# Editing a minibinder against a Thermofilaceae metallopeptidase domain

A tyrosine stood out at this site, its broad ring carried on a strand of the target, with an arginine nearby. The target was a putative phage metallopeptidase domain-containing protein from Thermofilaceae, possibly just one domain of it. Every binding effect here should be read as a prediction, drawn from structures that were computed rather than measured.

The target sequence: MPKLRYAHACDVEAMAKDIVEKLDMKWIRLEHVRFIRSTGSKSSATARIYGLPKSFQVAFNLPPLYVIEVISEKFDVLPAEKQVEVLVHELLHIPKSFSGGLRPHGKAVNSRVVRRLTEKYLSTLARR

The starting minibinder, 69 residues long: METAKERRKRIARALLEAAKKNLKEFPYPESGEAPEGMTDEERAEYLGAPSEEEFMEMLKVALKDILDQ

Folding the sequences together gives this model.
Amino acid sequence: MPKLRYAHACDVEAMAKDIVEKLDMKWIRLEHVRFIRSTGSKSSATARIYGLPKSFQVAFNLPPLYVIEVISEKFDVLPAEKQVEVLVHELLHIPKSFSGGLRPHGKAVNSRVVRRLTEKYLSTLARR
Amino acid sequence: METAKERRKRIARALLEAAKKNLKEFPYPESGEAPEGMTDEERAEYLGAPSEEEFMEMLKVALKDILDQ
């Protein structure tokens, strides 16, 4: 079985920056979000998000931080439209307080909201 | 006097060291596409927790741009 490996995901970072700008997601401080990809992952997800726990922030005097990981075997084979949808969904887990915590699925984070925002983003690209 | 660049590097190194010492408190990730209605155990299996070694490697990669400045 292949060994799990990580790399910086410049392509994902560029996509996410454009999404955040075009959707006006003002609460997302991109300088505190890192984007990586993995190969050899056993996860069933296409992407994951990690938030820095409050205990770490307090104990080590660190700001809130996030890592968004795409699982290359599942993410890289998707059409660009679906890749956008995946990233929109992960970004919505970041609370407006930008606390290092994660918003749960519910009225603010669900497939309907994600699809609506994805369609909104894609429409900004078609107008060009 | 410590520049902003030097401070960021010191903080990034401190984060790596802190994570090494406290990996038992490793944060569980979340995923936007995880099916609804899962038990906590099913969600944990779906997301897959990296080992301590894998989490450290992930963190080194995520902080590489700061550490390489």
């Amino acid at each position: 079985m292949p060994k799990l490996r990580y790399a910086h995901a410049c392509d994902v970072e560029a996509m996410a920056k454009d999404i955040v700008e075009k959707l006006d997601m003002k609460w997302i401080r991109l300088e505190h979000v890192r984007f990586i990809r993995s190969t050899g992952s056993k996860s069933s997800a296409t992407a994951r998000i990690y938030g820095l726990p409050k205990s770490f922030q307090v104990a080590f005097n660190l700001p809130p931080l996030y890592v968004i990981e795409v699982i290359s075997e599942k993410f890289d084979v998707l059409p660009a439209e679906k890749q956008v949808e995946v990233l929109v969904h992960e970004l919505l887990h970041i609370p407006k307080s930008f606390s290092g915590g994660l918003r749960p699925h519910g009225k603010a984070v669900n497939s309907r909201v994600v699809r609506r925002l994805t369609e909104k983003y894609l429409s900004t690209l078609a107008r060009r | 006097m410590e520049t902003a660049k030097e401070r960021r590097k010191r903080i990034a190194r401190a984060l790596l060291e802190a994570a090494k010492k406290n990996l038992k408190e490793f944060p569980y990730p979340e995923s936007g596409e995880a099916p609804e209605g899962m038990t906590d155990e099913e969600r944990a299996e779906y997301l897959g927790a990296p080992s301590e070694e894998e989490f450290m490697e992930m963190l080194k990669v995520a902080l590489k741009d700061i550490l390489d400045q």

The binder's first helix lay against target F60 and L62. A loop and short strand then ran beside target residues 46 to 53, including that tyrosine, Y50, and the arginine, R48. The second helix met target S43 to A45, and the third crossed target Y6, I36 and R34. A script made each variant from the best design so far, which we will call the baseline.

## E25S/Y46F/E54I

Consider E25S/Y46F/E54I. Relative to the starting baseline, predicted affinity was lowered. Binder Y46 had rested on target S44 and A45, binder E54 had leaned on target L4, and binder E25 had only grazed the surface. The variant could not be placed reliably, so no single edit could be blamed, and none was kept.

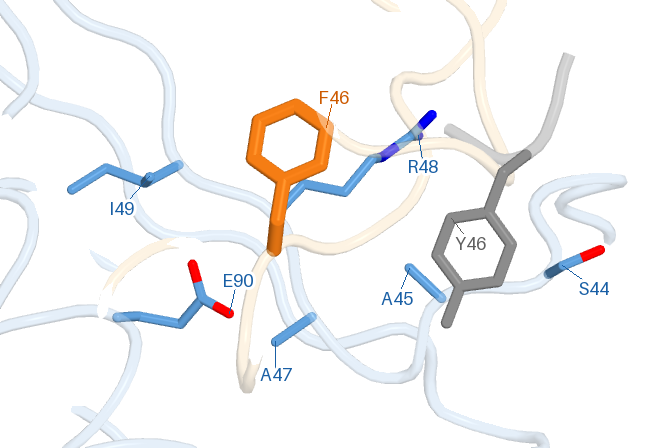
Y46F laid onto the earlier pose, with the old side chain gray, the new one orange, and target residues including S44, A45 and R48 blue. These views use one predicted model apiece and draw its polar contacts as dashes; the text goes by what most predictions agree on, which may be fewer bonds.

## M58Y

For M58Y, the predicted binding outlook was strongly negative. The binder's methionine had nestled among target Y6, I36 and Y50, and with tyrosine no dependable pose emerged. Perhaps a rigid ring could not fit where a flexible chain had. Methionine stayed.

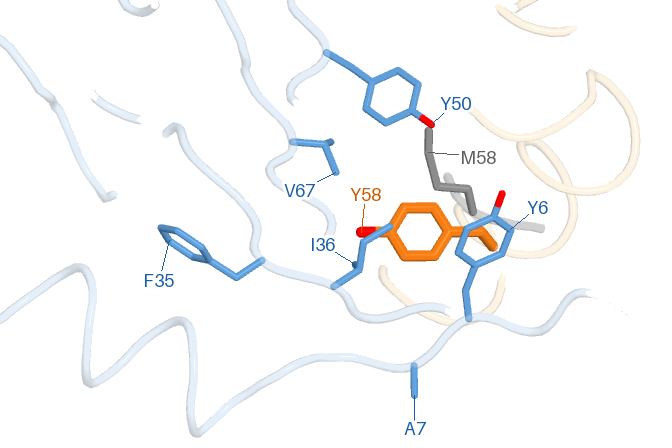
M58Y laid onto the earlier pose, among target Y6, I36, Y50 and V67.

## V61A

The V61A variant was expected to bind far less tightly than the baseline. Valine, in the binder's third helix, had sat against target Y6 and A7. Alanine removed two methyl groups and plausibly left a gap, though the variant's placement was too uncertain to show it. The starting design remained the baseline.

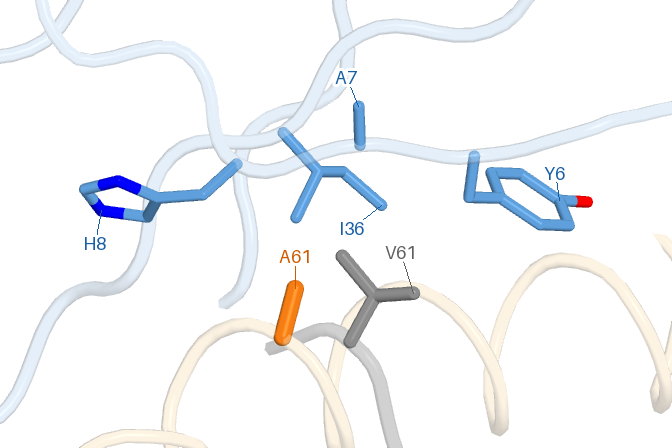
V61A laid onto the earlier pose, beside target Y6, A7 and I36.

## P29L

The computed effect of P29L on binding was strongly positive. Proline, in the binder's strand, had lain against target R48 and Y50. With leucine the pose shifted: the side chain met target H93 and L102, and its backbone hydrogen-bonded to that of target I49. Proline lacks the amide hydrogen used in strand pairing, so leucine probably helped through both backbone and side chain.

Elsewhere, binder L15 moved from target L62 to F60, binder A18 reached target F56, and binder E25 gained a hydrogen bond to target S55. This became the baseline.

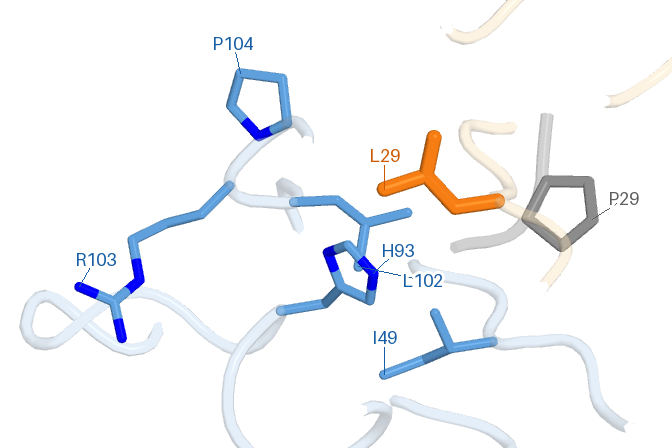
P29L, with the old binder laid onto the new pose, near target I49, H93 and L102.

## E30P/A44R/E57K

The binding call for E30P/A44R/E57K was a predicted gain. In the binder, position 30 gave up its salt bridge to target R48, position 44 made no lasting contact before or after, and K57 lay on target Y6 as the glutamate had. Binder P50 newly met target Y50, while binder G48 lost backbone hydrogen bonds. These contacts did not clearly explain the gain or single out an edit. All three were carried forward.

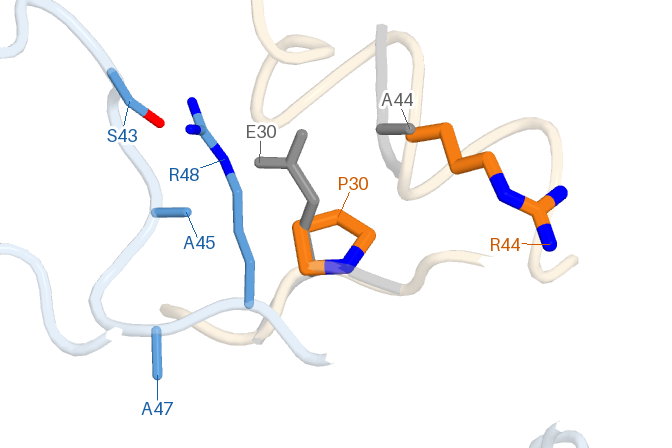
E30P and A44R, with target S43, A45, A47 and R48.

## M58I

Now consider M58I. Modelled affinity fell below the baseline's. Isoleucine still touched target Y6 and Y50 but missed target V67, and binder E54 lost its backbone hydrogen bond to target Y6. A shorter, branched chain apparently fitted this space less well, and the edit was dropped.

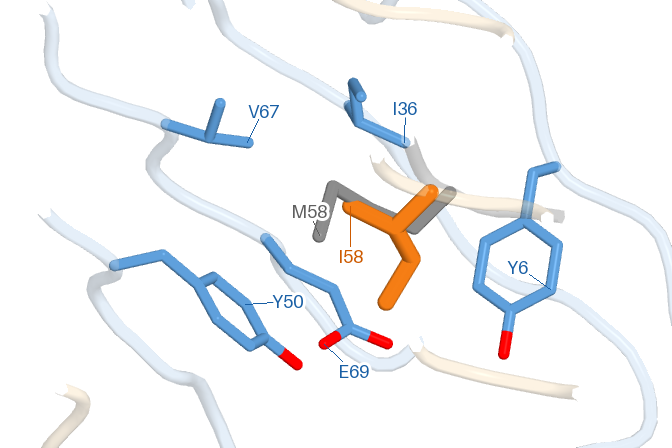
M58I among target Y6, I36, Y50 and V67.

## G32N/D40N/D65T

The computed binding outlook for G32N/D40N/D65T was sharply negative. Binder position 32 still only skimmed the target, and binder N40 preserved the aspartate's hydrogen bonds to target H105. Binder T65 replaced a salt bridge to target R34 with a hydrogen bond, while binder S31 lost its backbone pairing with target T46. The lost charges or the lost flexibility of glycine could have mattered, but the edits were not separated. The baseline held.

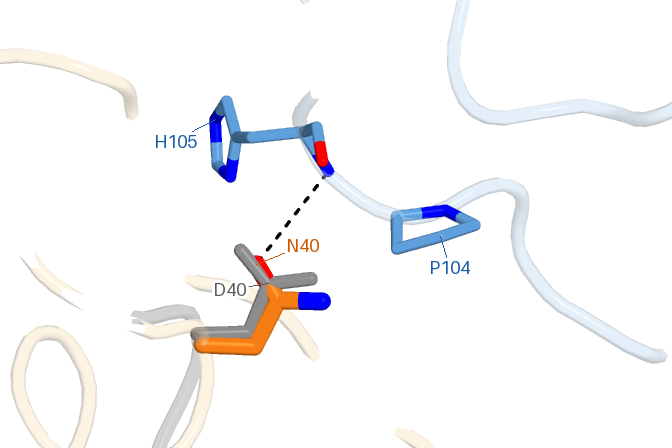
D40N beside target P104 and H105.

## L47F

The L47F variant was predicted to bind more tightly than the baseline. Leucine, in the binder's second helix, had covered target S44 and A45 while its backbone hydrogen-bonded to target S43 and S44. Phenylalanine kept the packing without those bonds. Meanwhile binder P27 reached target G101, binder Y28 met target R48, and binder A62 met target I36. A flat ring may have suited those small residues and let the rest of the binder settle. This became the baseline.

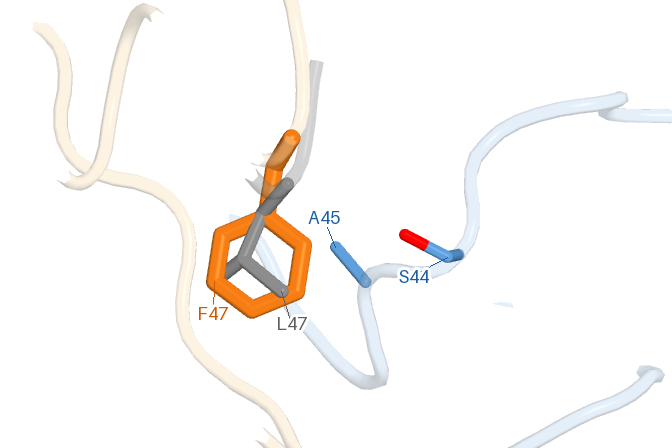
L47F against target S44 and A45.

## M58V

The modelled effect of M58V on binding was negative. Valine retained methionine's partners, target Y6, Y50 and V67, and added I36, so its own contacts did not explain the loss. As with isoleucine, however, binder E54 lost its backbone hydrogen bond to target Y6. Both replacements branch next to the backbone, which helices tend to disfavor, and may have unsettled this one. Methionine was retained.

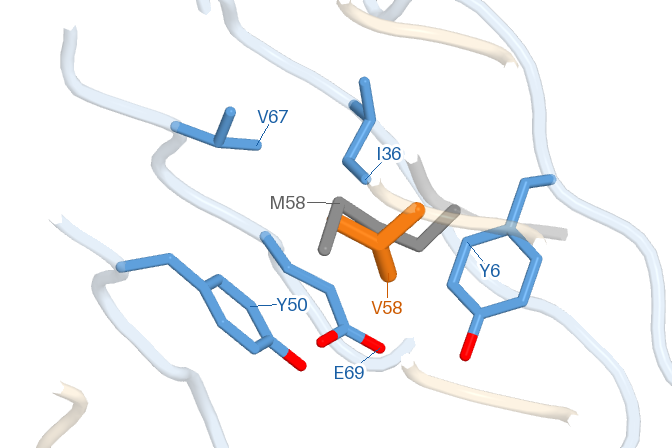
M58V surrounded by target Y6, I36, Y50 and V67.

## D40E

For D40E, the call was a loss in predicted binding. Glutamate kept the aspartate's contact with target P104 and its hydrogen bonds to target H105. Farther away, binder D65 lost its salt bridge to target R34, and binder Y28 left target R48. Accommodating the extra methylene may have nudged the whole binder. The edit was set aside.

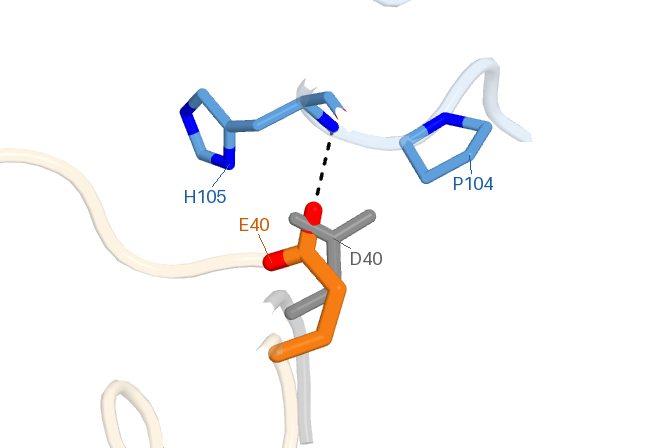
D40E next to target P104 and H105.

## F26Y

Take F26Y. Relative to the baseline, computed affinity was greatly lowered. Phenylalanine, in the binder's loop, had occupied a nonpolar patch formed by target L52, P53 and F56. Tyrosine instead lay on target Y50 and P53 and hydrogen-bonded to the backbone of target G51, while binder A18 and N22 lost target F60 and F56, respectively. The new bond apparently did not repay the disturbed packing, and phenylalanine stayed.

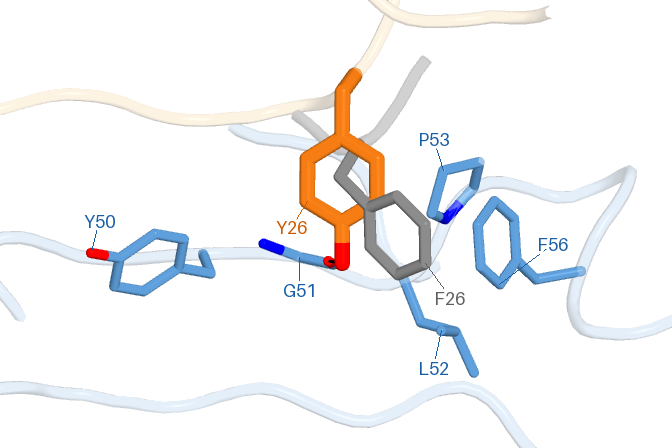
F26Y with target Y50, G51, L52, P53 and F56.

## P50S

With P50S, the modelled binding outlook was strongly negative. This binder loop proline had rested on target Y50, whereas serine hardly reached it. Binder E54 also lost its salt bridge to target R48, and binder V61 and A62 left target I36. Proline sits well on aromatic rings and stiffens loops, so it may also have positioned the following helix. The baseline was unchanged.

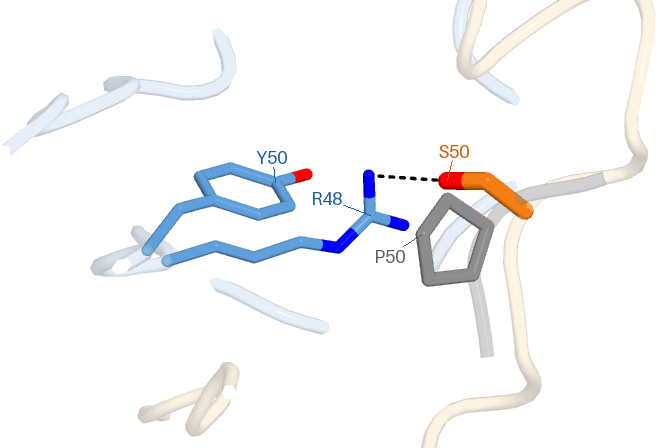
P50S beside target R48 and Y50.

## A19L

The A19L variant was expected to bind less tightly than the baseline. Both side chains touched target F56 from the binder's first helix, but with leucine, binder F26 left that ring and met target Y50 and G51. The larger residue may have crowded its own neighbor off the patch. Alanine was kept.

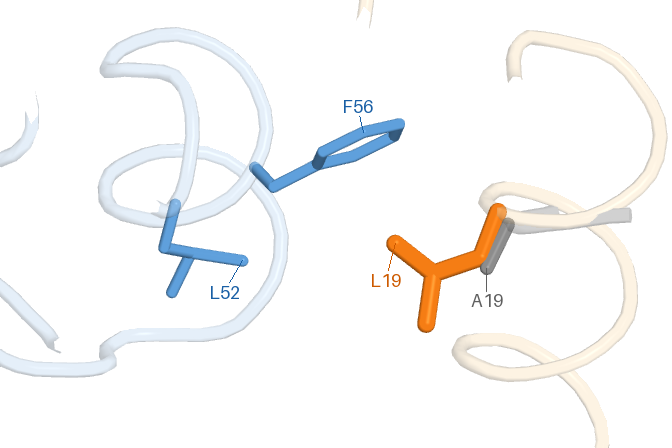
A19L near target L52 and F56.

## N22L/P50E/M58V

The predicted effect of N22L/P50E/M58V on binding was severely negative. Binder N22 had touched target F56, and binder P50 and M58 had both met target Y50. No trustworthy pose showed what replaced those contacts. M58V had been unfavorable alone, as had another replacement of binder P50, but each edit's share here was unknown. The variant was discarded.

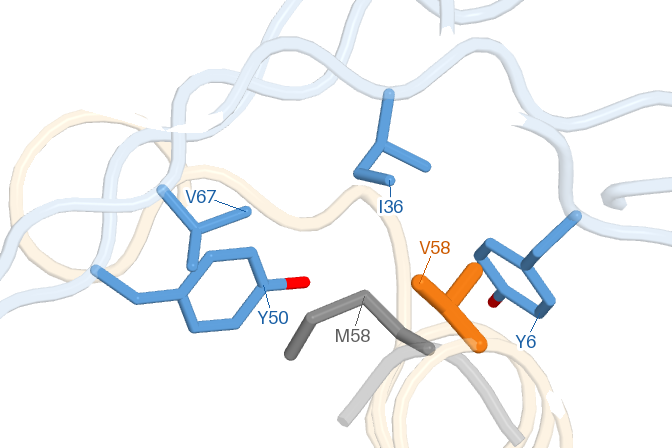
M58V laid onto the earlier pose, with target Y6, I36, Y50 and V67.

## P27Q

The binding call for P27Q was a large predicted loss. The binder's proline had fitted against target G51, P53, G101 and L102. Glutamine kept the backbone pairing with target G51 and added a hydrogen bond to the backbone of target L102, but packed only against the latter. The compact, rigid ring seemed more valuable than an added polar contact, and it stayed.

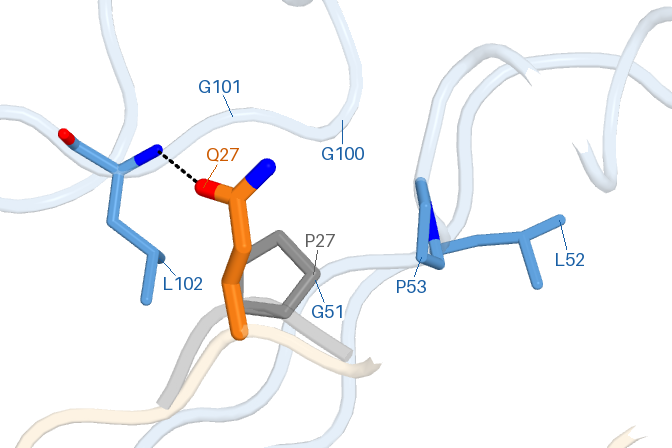
P27Q among target G51, P53, G101 and L102.

## E54R

Consider E54R. Expected affinity was lower than the baseline's. Arginine, in the binder's third helix, preserved the contact with target L4 and the backbone hydrogen bond to target Y6, but the salt bridge to target R48 disappeared. Trading an attractive charge pair for like charges was the likely cost. Glutamate remained.

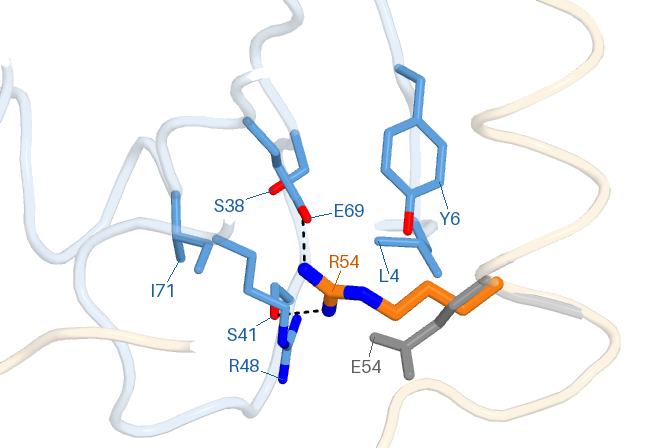
E54R with target residues including L4, Y6 and R48.

## F26M/D40I/E53V

For F26M/D40I/E53V, the predicted binding outlook was heavily negative. Binder M26 only brushed target G51 and P53, giving up phenylalanine's packing. Binder I40 lost the hydrogen bonds to target H105, which a hydrocarbon side chain cannot make, and binder V53 lost the glutamate's contact with target L4. Any of these could have contributed, and none was carried forward.

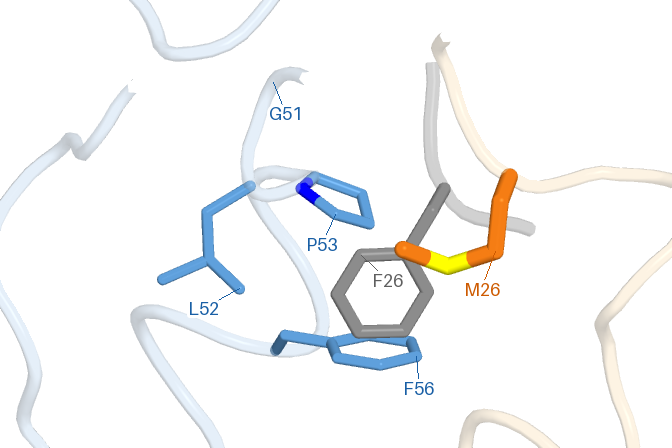
F26M beside target G51, L52, P53 and F56.

## L29P

The L29P variant was modelled as binding far less tightly than the baseline. Proline still touched target H93 and L102, but the backbone hydrogen bond to target I49 was gone, and the binder's first helix lost contacts with target F56 and F60. This reversal supported the inference that strand pairing mattered here. Leucine stayed.

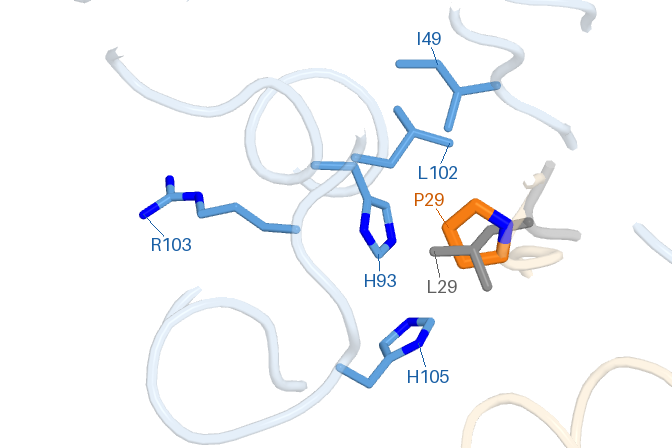
L29P near target I49, H93 and L102.

## L29M

The computed effect of L29M on binding was about neutral. Methionine preserved the backbone bond to target I49 and the contact with target H93, while exchanging target L102 for H105. Another nonpolar residue with an amide hydrogen apparently served about as well, and the baseline kept leucine.

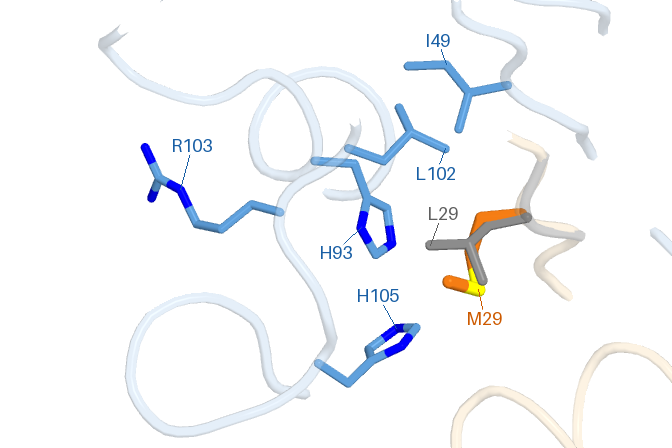
L29M with target I49, H93, L102 and H105.

## P29L/E30P/A44R/L47F/E57K

The best design overall was the baseline established by L47F, carrying P29L/E30P/A44R/L47F/E57K. It was predicted to bind far better than the start, and its interface was modelled with confidence.

Its sequence: METAKERRKRIARALLEAAKKNLKEFPYLPSGEAPEGMTDEERREYFGAPSEEEFMKMLKVALKDILDQ

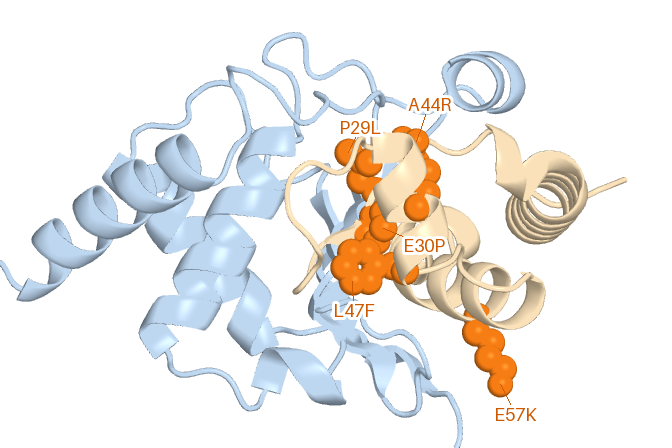
The whole final complex, with the target pale blue, the binder pale orange, and side chains that differ from the start as orange spheres.

## What the target wanted from a binder

At the center, the predictions favored backbone pairing along the target's strand, with binder P27, L29 and S31 bonded to target G51, I49 and T46/A47, respectively. Binder position 29 did best with leucine or methionine, which could pair while lying against target H93.

Around that strand, they favored closely fitted nonpolar side chains. On the binder, that meant phenylalanine at 26 and a small alanine at 19 for target F56, proline at 27 for target P53 and G101, phenylalanine at 47 over target S44 and A45, and proline at 50 on target Y50. The third helix did best with flexible methionine at 58 and valine at 61 against target Y6.

Among polar contacts, they favored a short aspartate at binder 40 for target H105 and a negative charge at binder 54 for target R48. Binder D65 paired with target R34, though its contribution was never isolated, nor were those of binder P30, R44 and K57.

The predictions argued against proline at binder 29, tyrosine or a beta-branched residue at 58, more bulk at 19, less at 61, a longer acid at 40 and a reversed charge at 54. They also disfavored polar replacements at binder 26, 27 and 50, even where the replacement made a new hydrogen bond.